# Editing a nanobody against a DUF4174 protein

The surface this nanobody covers has a helical stretch bearing proline, methionine and arginines, a strand with a lysine, and loops that offer a tryptophan and an aspartate. It belongs to a DUF4174 domain-containing protein from Phaeodactylibacter.

Target sequence: MKKFVWFVGSLLFAHLGSAQPLQEHLWQHRVVLLLAPDAEEAALKQQLNLWTATPEEVTDRDLVLYQLFQHSGTGPGGTPLQPEVLRLLTNRYGPVPEQGLKFVLIGKDGTVKTEQEAVVPMQELFGRIDRMPMRRSEMRRSKN

Starting nanobody: EVQLVESGGGLVQAGGSLRLSCVASGIDIEGDVMAWYRQPPGNERDWVATIVNGHWNAADSVKGRFTVSRDNAKNTLYLQMNSLEPEDTATYYCWDENEEIWGQGTLVTVSS

Predicted complex (target, then binder):
């Protein structure tokens, strides 16, 4: 690939790849990363309330949730992240903001589809996903 | 200015093979999220396969029969279609997600 020049000089890290912590989600799930200074951040709490209020819509779009803080994080189901996994994710999708919330949507193909520093209304998130050609194809298949 | 042009479609017997090409101009496709979609007669476009960075995947209905690849030197996306079935009959479209553009399509007809 045109941008992967680091393989030669980073012997210990080259064989793990940049997407290793989210590999289990590739072609399976859409991933939302919420980055905040800590779990007490008001914007984060607001986003989590919105997320937990829409469980069927989240499941229908194969969405899973990660929370990334300066020194800790959780994956789907609230599972604590190992420190190495946290560092890889924050290096790739960070930095963790000093205040407020960073919202990142990663598609099933492992690429960032949306990134913004604000609470995202769930209807806005669902609308963005539903306009994607891959999601439209999924919805057609489920109706047939 | 920015265009995707598909080619390689045609009439083929069931069990046969075709290779579709999508040549891009006005952009460099290396690193882009690129995909093939197909529109069967009377239906909406349906996902076939997506390629990005060093990996790709395909819809279950074509997995094991279709392969997507990219030749960056030729700025071209390919779809290799093997073991074709009549249900594969469709207009096949190339999609560049980063530019949000479609090609014009190339018709594939699989006869029994």
């Amino acid at each position: 690939m045109k941008k992967f020049v680091w393989f030669v000089g980073s012997l210990l890290f080259a064989h793990l790849g940049s997407a290793q912590p989210l590999q289990e989600h590739l072609w399976q799930h859409r991933v939302v990363l919420l980055l905040a200074p800590d779990a007490e951040e008001a914007a984060l709490k607001q986003q989590l309330n919105l997320w937990t209020a829409t469980p069927e819509e989240v499941t229908d779009r194969d969405l899973v949730l990660y929370q990334l803080f300066q020194h800790s994080g959780t994956g789907p189901g609230g599972t604590p992240l190992q420190p190495e996994v946290l560092r890889l994710l924050t290096n790739r999708y960070g930095p963790v903001p000093e205040q407020g919330l960073k919202f990142v949507l990663i598609g099933k193909d492992g690429t960032v589809k949306t990134e913004q520093e604000a609470v995202v209304p769930m209807q806005e998130l669902f609308g963005r996903i539903d306009r994607m050609p891959m999601r439209r194809s999924e919805m057609r298949r489920s109706k047939n | 200015e920015v265009q995707l042009v598909e080619s390689g479609g045609g009439l083929v017997q069931a069990g046969g093979s075709l290779r579709l090409s999508c040549v891009a101009s006005g952009i460099d496709i290396e690193g882009d999220v690129m995909a093939w979609y197909r529109q069967p007669p009377g239906n909406e476009r349906d996902w076939v396969a997506t390629i990005v960075n060093g990996h790709w995947n395909a819809a279950d209905s074509v997995k094991g029969r279709f392969t997507v690849s990219r030749d960056n030197a030729k700025n071209t996306l390919y779809l290799q279609m093997n073991s074709l079935e009549p249900e594969d009959t469709a207009t096949y479209y190339c999609w560049d997600e980063n530019e949000e553009i479609w090609g014009q399509g190339t018709l594939v007809t699989v006869s029994s």

Residues are numbered sequentially along each chain, without an antibody numbering scheme. Every structure here, and every gain, loss or tie, comes from computation rather than measurement.

The nanobody's framework meets the helical stretch: its Y37, W47 and W102 lie against target P133 and M134, and its E44 and D46 sit by target R140. Its binding loops, the CDRs, reach target L26, W27, D109, T111, K113 and P133. Each mutant is compared with the baseline, the best design so far, which is initially the starting nanobody.

## V52->Q

Q: What does V52->Q do in CDR2?

A: Computed binding goes down sharply. The valine only grazes target D109 and T111, and with glutamine the model cannot place the nanobody reliably. There may be too little room for a longer, polar side chain.

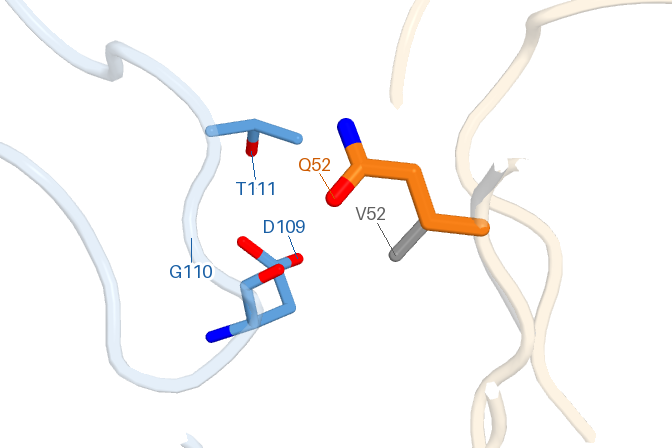
V52->Q on the baseline pose, with the old side chain gray, the new one orange and target D109, G110 and T111 blue. Dashes in these pictures mark polar contacts in a single prediction; the text follows the consensus of the predictions, so the two can differ.

## H55->R

Q: How does H55->R, also in CDR2, fare?

A: Computed binding is essentially unchanged, so the baseline stays. Histidine rests against target L26 and W27 and hydrogen-bonds to the D109 backbone, while arginine merely brushes target Q20 and L26. The contacts do not explain why this costs so little.

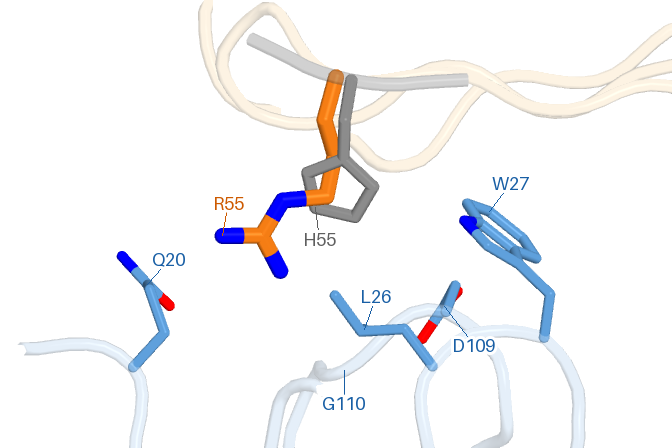
H55->R near target Q20, L26, W27 and D109.

## T50->I

Q: What happens when T50->I makes CDR2 more hydrophobic?

A: The mutant is predicted to bind far more weakly. Threonine sits against target W27, and isoleucine leaves no dependable pose. A greasy side chain often suits tryptophan, but threonine's small size or hydroxyl may matter here.

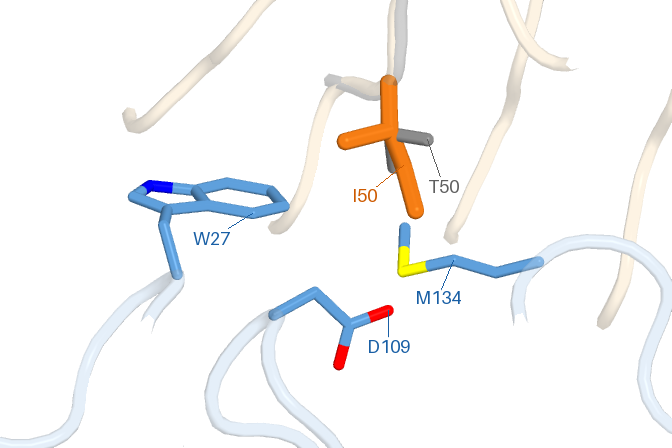
T50->I on the baseline pose, with target W27, D109 and M134.

## T50->M/W95->M

Q: What comes of two methionines, T50->M/W95->M?

A: The pair underperforms badly in silico. In the baseline, T50 touches target W27 and CDR3's W95 lies against target P133, but the mutant's placement is uncertain. Methionine may replace a broad ring on proline poorly, though either edit could be responsible.

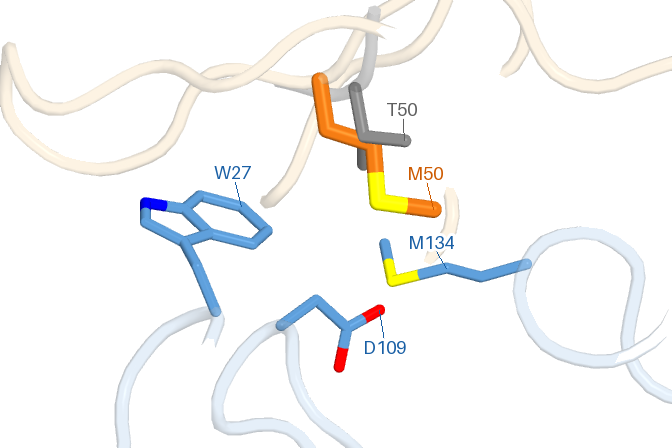
T50->M beside target W27, D109 and M134.

## E30->W/V33->K

Q: How does CDR1 respond to E30->W/V33->K?

A: Computed binding goes down a long way. Binder E30 has no lasting target contact, while V33 leans on target T111. No trustworthy pose emerges for the mutant. Lysine might crowd the interface, but its effect cannot be separated from tryptophan's.

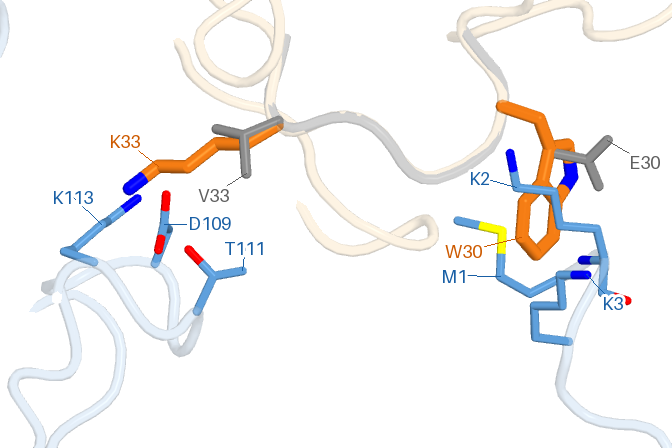
E30->W/V33->K on the baseline pose, with target M1, K2, K3, D109, T111 and K113.

## E97->I

Q: What if E97->I removes a charge from CDR3?

A: Predicted binding is much weaker, with no settled pose. The glutamate lies near the like-charged target D109, but also rests on target K113 and forms a salt bridge with it. That bridge seems to be worth more than relief from the repulsion.

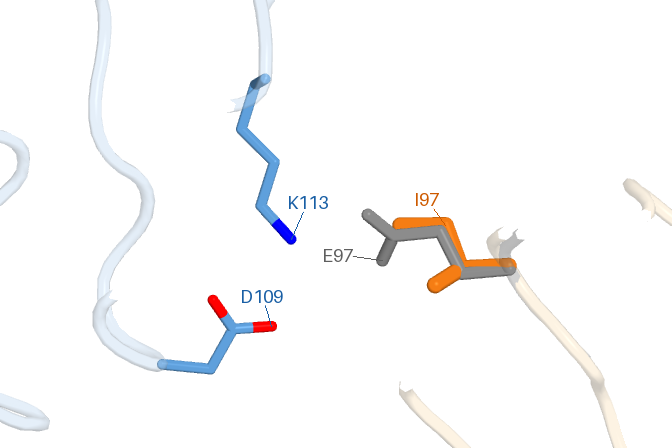
E97->I on the baseline pose, with target D109 and K113.

## N57->L

Q: Where does N57->L in CDR2 lead?

A: It underperforms by a wide margin in silico. Asparagine lies against target W27, whereas the leucine mutant cannot be positioned with confidence. The two side chains are similar in size, which suggests that polarity matters here.

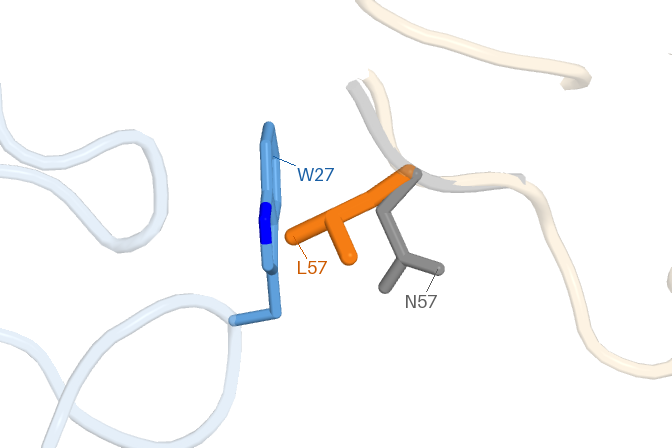
N57->L on the baseline pose, beside target W27.

## V33->S/N57->K

Q: What is the effect of V33->S/N57->K, spanning CDR1 and CDR2?

A: Computed binding goes up, and this mutant becomes the baseline. Where valine touched target T111, serine hydrogen-bonds to target D109. Lysine keeps asparagine's contact with target W27, and binder E97 no longer sits close to target D109.

A small hydroxyl suits an aspartate, and lysine can lay its carbon chain along an aromatic ring while keeping a polar tip. Both are plausible contributors, but neither edit is tested alone.

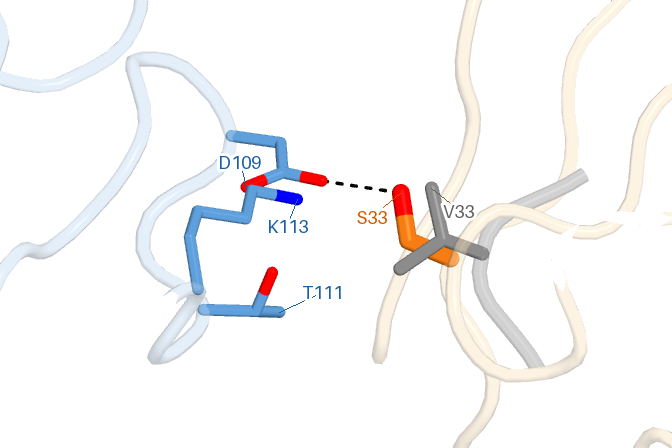
V33->S with target D109, T111 and K113.

## E97->D

Q: What does shortening the CDR3 acid with E97->D do?

A: The mutant is predicted to bind more tightly, so D97 joins S33 and K57 in the baseline. Aspartate keeps the salt bridge to target K113, although it loses glutamate's packing there and comes near the negative target D109. The shorter side chain may hold the bridge in a better geometry, but the contacts alone do not explain the gain.

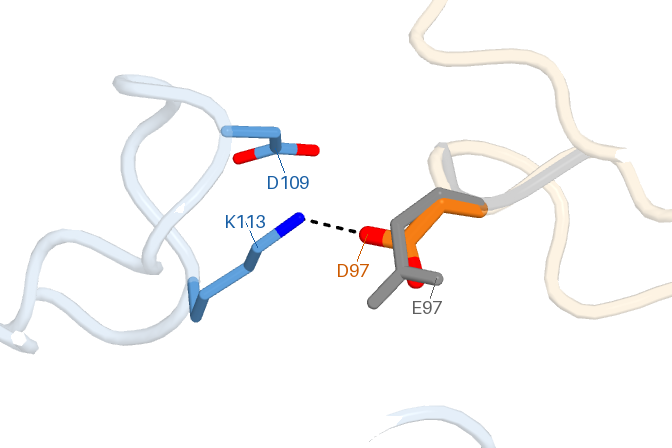
E97->D with target D109 and K113.

## T50->R/D97->K

Q: How do two positive charges, T50->R/D97->K, play out?

A: Computed binding goes down steeply, and no reliable pose remains. Arginine replaces the small threonine against target W27, while lysine replaces the acid paired with target K113. Crowding and charge repulsion are both possible, despite the nearby negative charge of target D109.

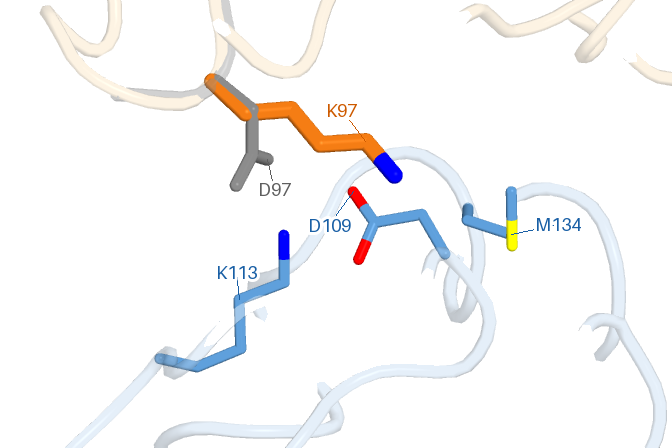
D97->K on the baseline pose, with target D109, K113 and M134.

## V52->A

Q: What follows when V52->A trims a CDR2 side chain?

A: The mutant performs about the same in silico, and valine stays. Both side chains touch target D109, so valine's extra carbons appear dispensable. Together with the glutamine result, this suggests a position suited to small residues.

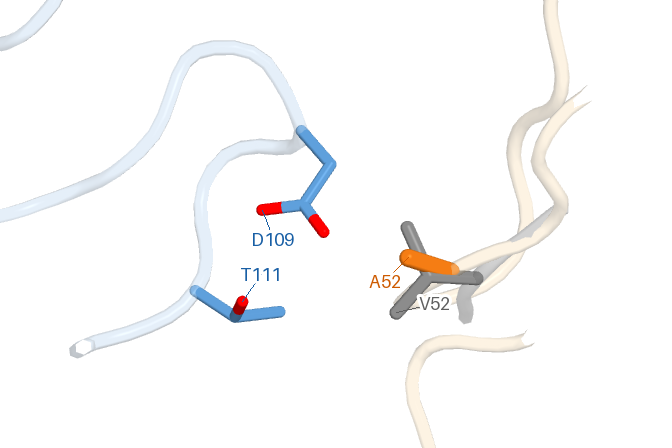
V52->A beside target D109 and T111.

## K57->I/W95->F

Q: What do the paired edits K57->I/W95->F bring?

A: This mutant is predicted to bind much more weakly. Baseline K57 and W95 lie against target W27 and P133, respectively, and their replacements yield no convincing pose. Isoleucine echoes the earlier leucine at binder position 57, although the smaller ring at 95 could also contribute.

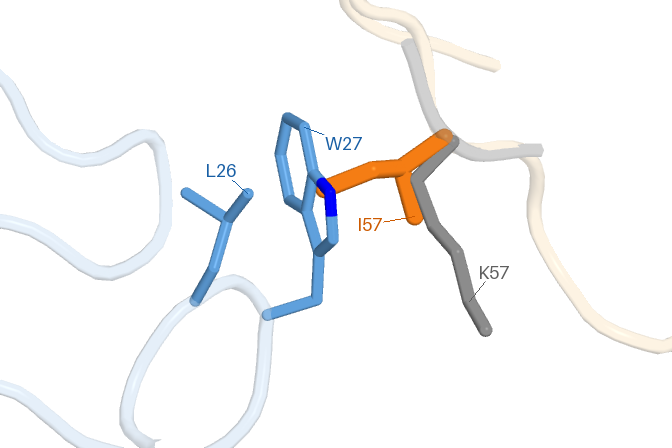
K57->I on the baseline pose, near target L26 and W27.

## H55->R on the current baseline

Q: How does H55->R behave alongside binder S33, K57 and D97?

A: Computed binding again holds roughly level, and histidine is retained. Arginine gives up the contact with target W27, keeps target L26 and the D109 backbone hydrogen bond, and adds a bond to the target G110 backbone. These changes may offset one another.

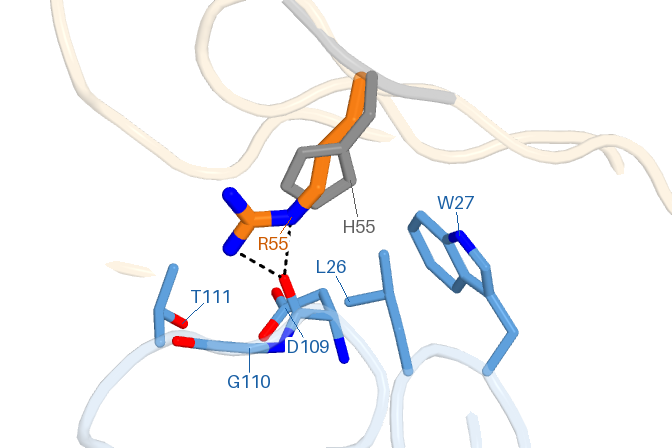
H55->R with target L26, W27, D109 and G110.

## H55->F/K57->F

Q: What happens with two phenylalanines in CDR2, H55->F/K57->F?

A: In silico, the mutant underperforms heavily. F57 still touches target W27, but F55 meets target L16 in place of histidine's partners, target L26, W27 and D109. Phenylalanine's side chain cannot make the backbone hydrogen bond, which may matter, as may the lost polarity at binder position 57.

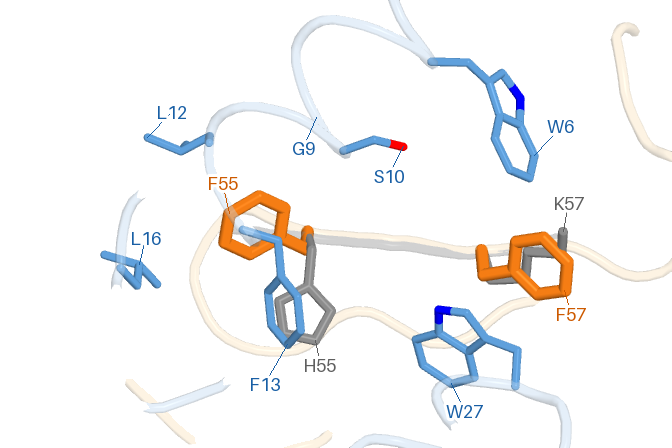
H55->F/K57->F with the baseline laid onto the new pose, near target F13, L16 and W27.

## D28->I

Q: What does D28->I change in CDR1?

A: Computed binding barely moves, and the edit is not carried forward. Neither aspartate nor isoleucine makes a persistent target contact, which probably explains why such different chemistry is tolerated.

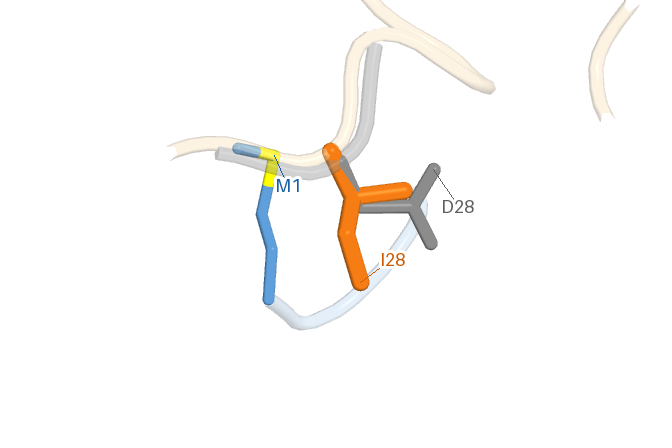
D28->I with the baseline laid onto the new pose, showing target M1.

## D97->H

Q: How does D97->H in CDR3 compare?

A: It is predicted to bind far more weakly. Aspartate pairs with target K113, while the histidine mutant has no well-defined placement. A mostly neutral ring cannot supply that salt bridge, so the missing negative charge is a likely cause.

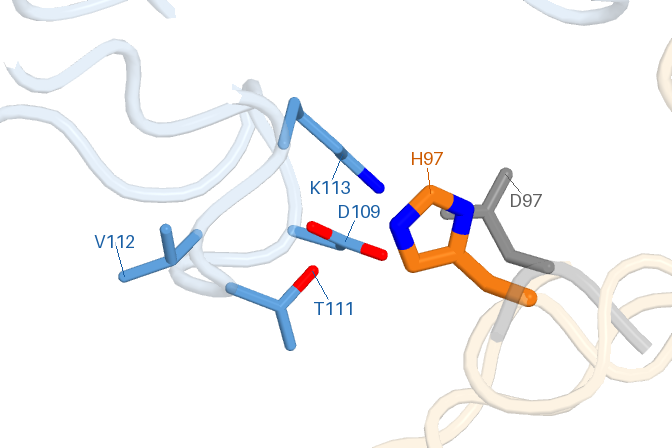
D97->H among target D109, T111, V112 and K113.

## K57->N/D97->Y

Q: What results from K57->N/D97->Y, which restores an asparagine and adds a tyrosine?

A: Computed binding goes down greatly. In the baseline, K57 touches target W27 and D97 bridges to target K113, but the mutant's pose is too uncertain to read. Losing the acid fits the other results at binder position 97, though the reversion may share the blame.

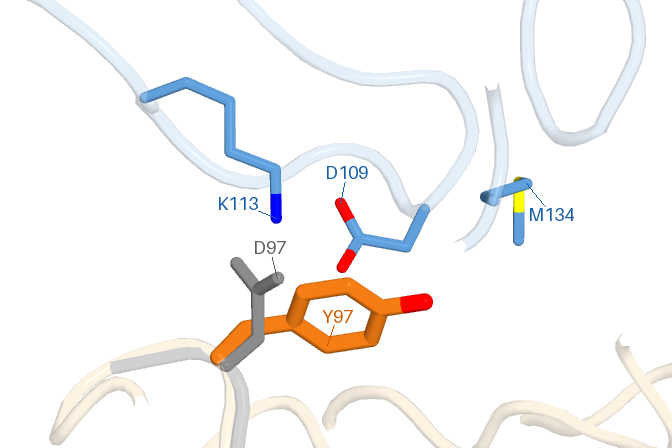
D97->Y on the baseline pose, with target D109, K113 and M134.

## V33->S/N57->K/E97->D and what the target wants

The best design overall carries V33->S/N57->K/E97->D. It is predicted to bind far more tightly than the starting nanobody, with a confidently modelled interface.

Final sequence: EVQLVESGGGLVQAGGSLRLSCVASGIDIEGDSMAWYRQPPGNERDWVATIVNGHWKAADSVKGRFTVSRDNAKNTLYLQMNSLEPEDTATYYCWDDNEEIWGQGTLVTVSS

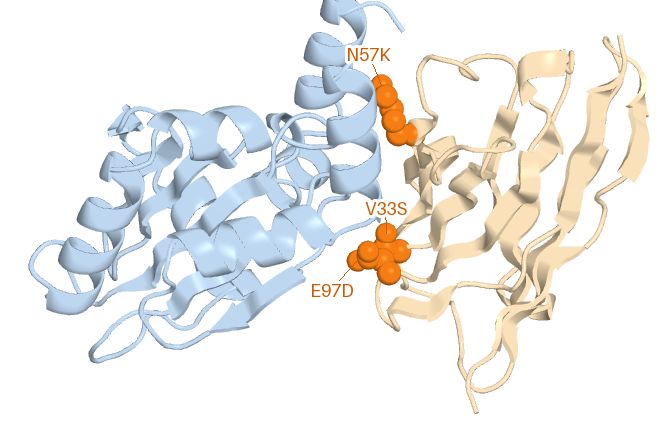
The whole final complex, with the target pale blue, the binder pale orange and the V33->S/N57->K/E97->D side chains as orange spheres.

The predictions favor an acid at binder position 97 to pair with target K113, and aspartate over glutamate. Every mutant lacking that acid fares much worse. They also favor binder S33 and K57 as a pair, one hydrogen-bonding to target D109 and the other lying against target W27.

Around that tryptophan, the models prefer polar side chains to added hydrophobic bulk. On the binder, that means keeping threonine at 50, avoiding greasy residues at 57, and using histidine or arginine at 55. Valine or alanine suits position 52, while glutamine does not.

Along the target's helical stretch, binder aromatics Y37, W47, W95 and W102 cover target P133 and M134, and binder E44 and D46 form salt bridges with target R136 and R140. Of these binder residues, only W95 is edited, and never alone, so the case for keeping them rests mainly on their modelled contacts.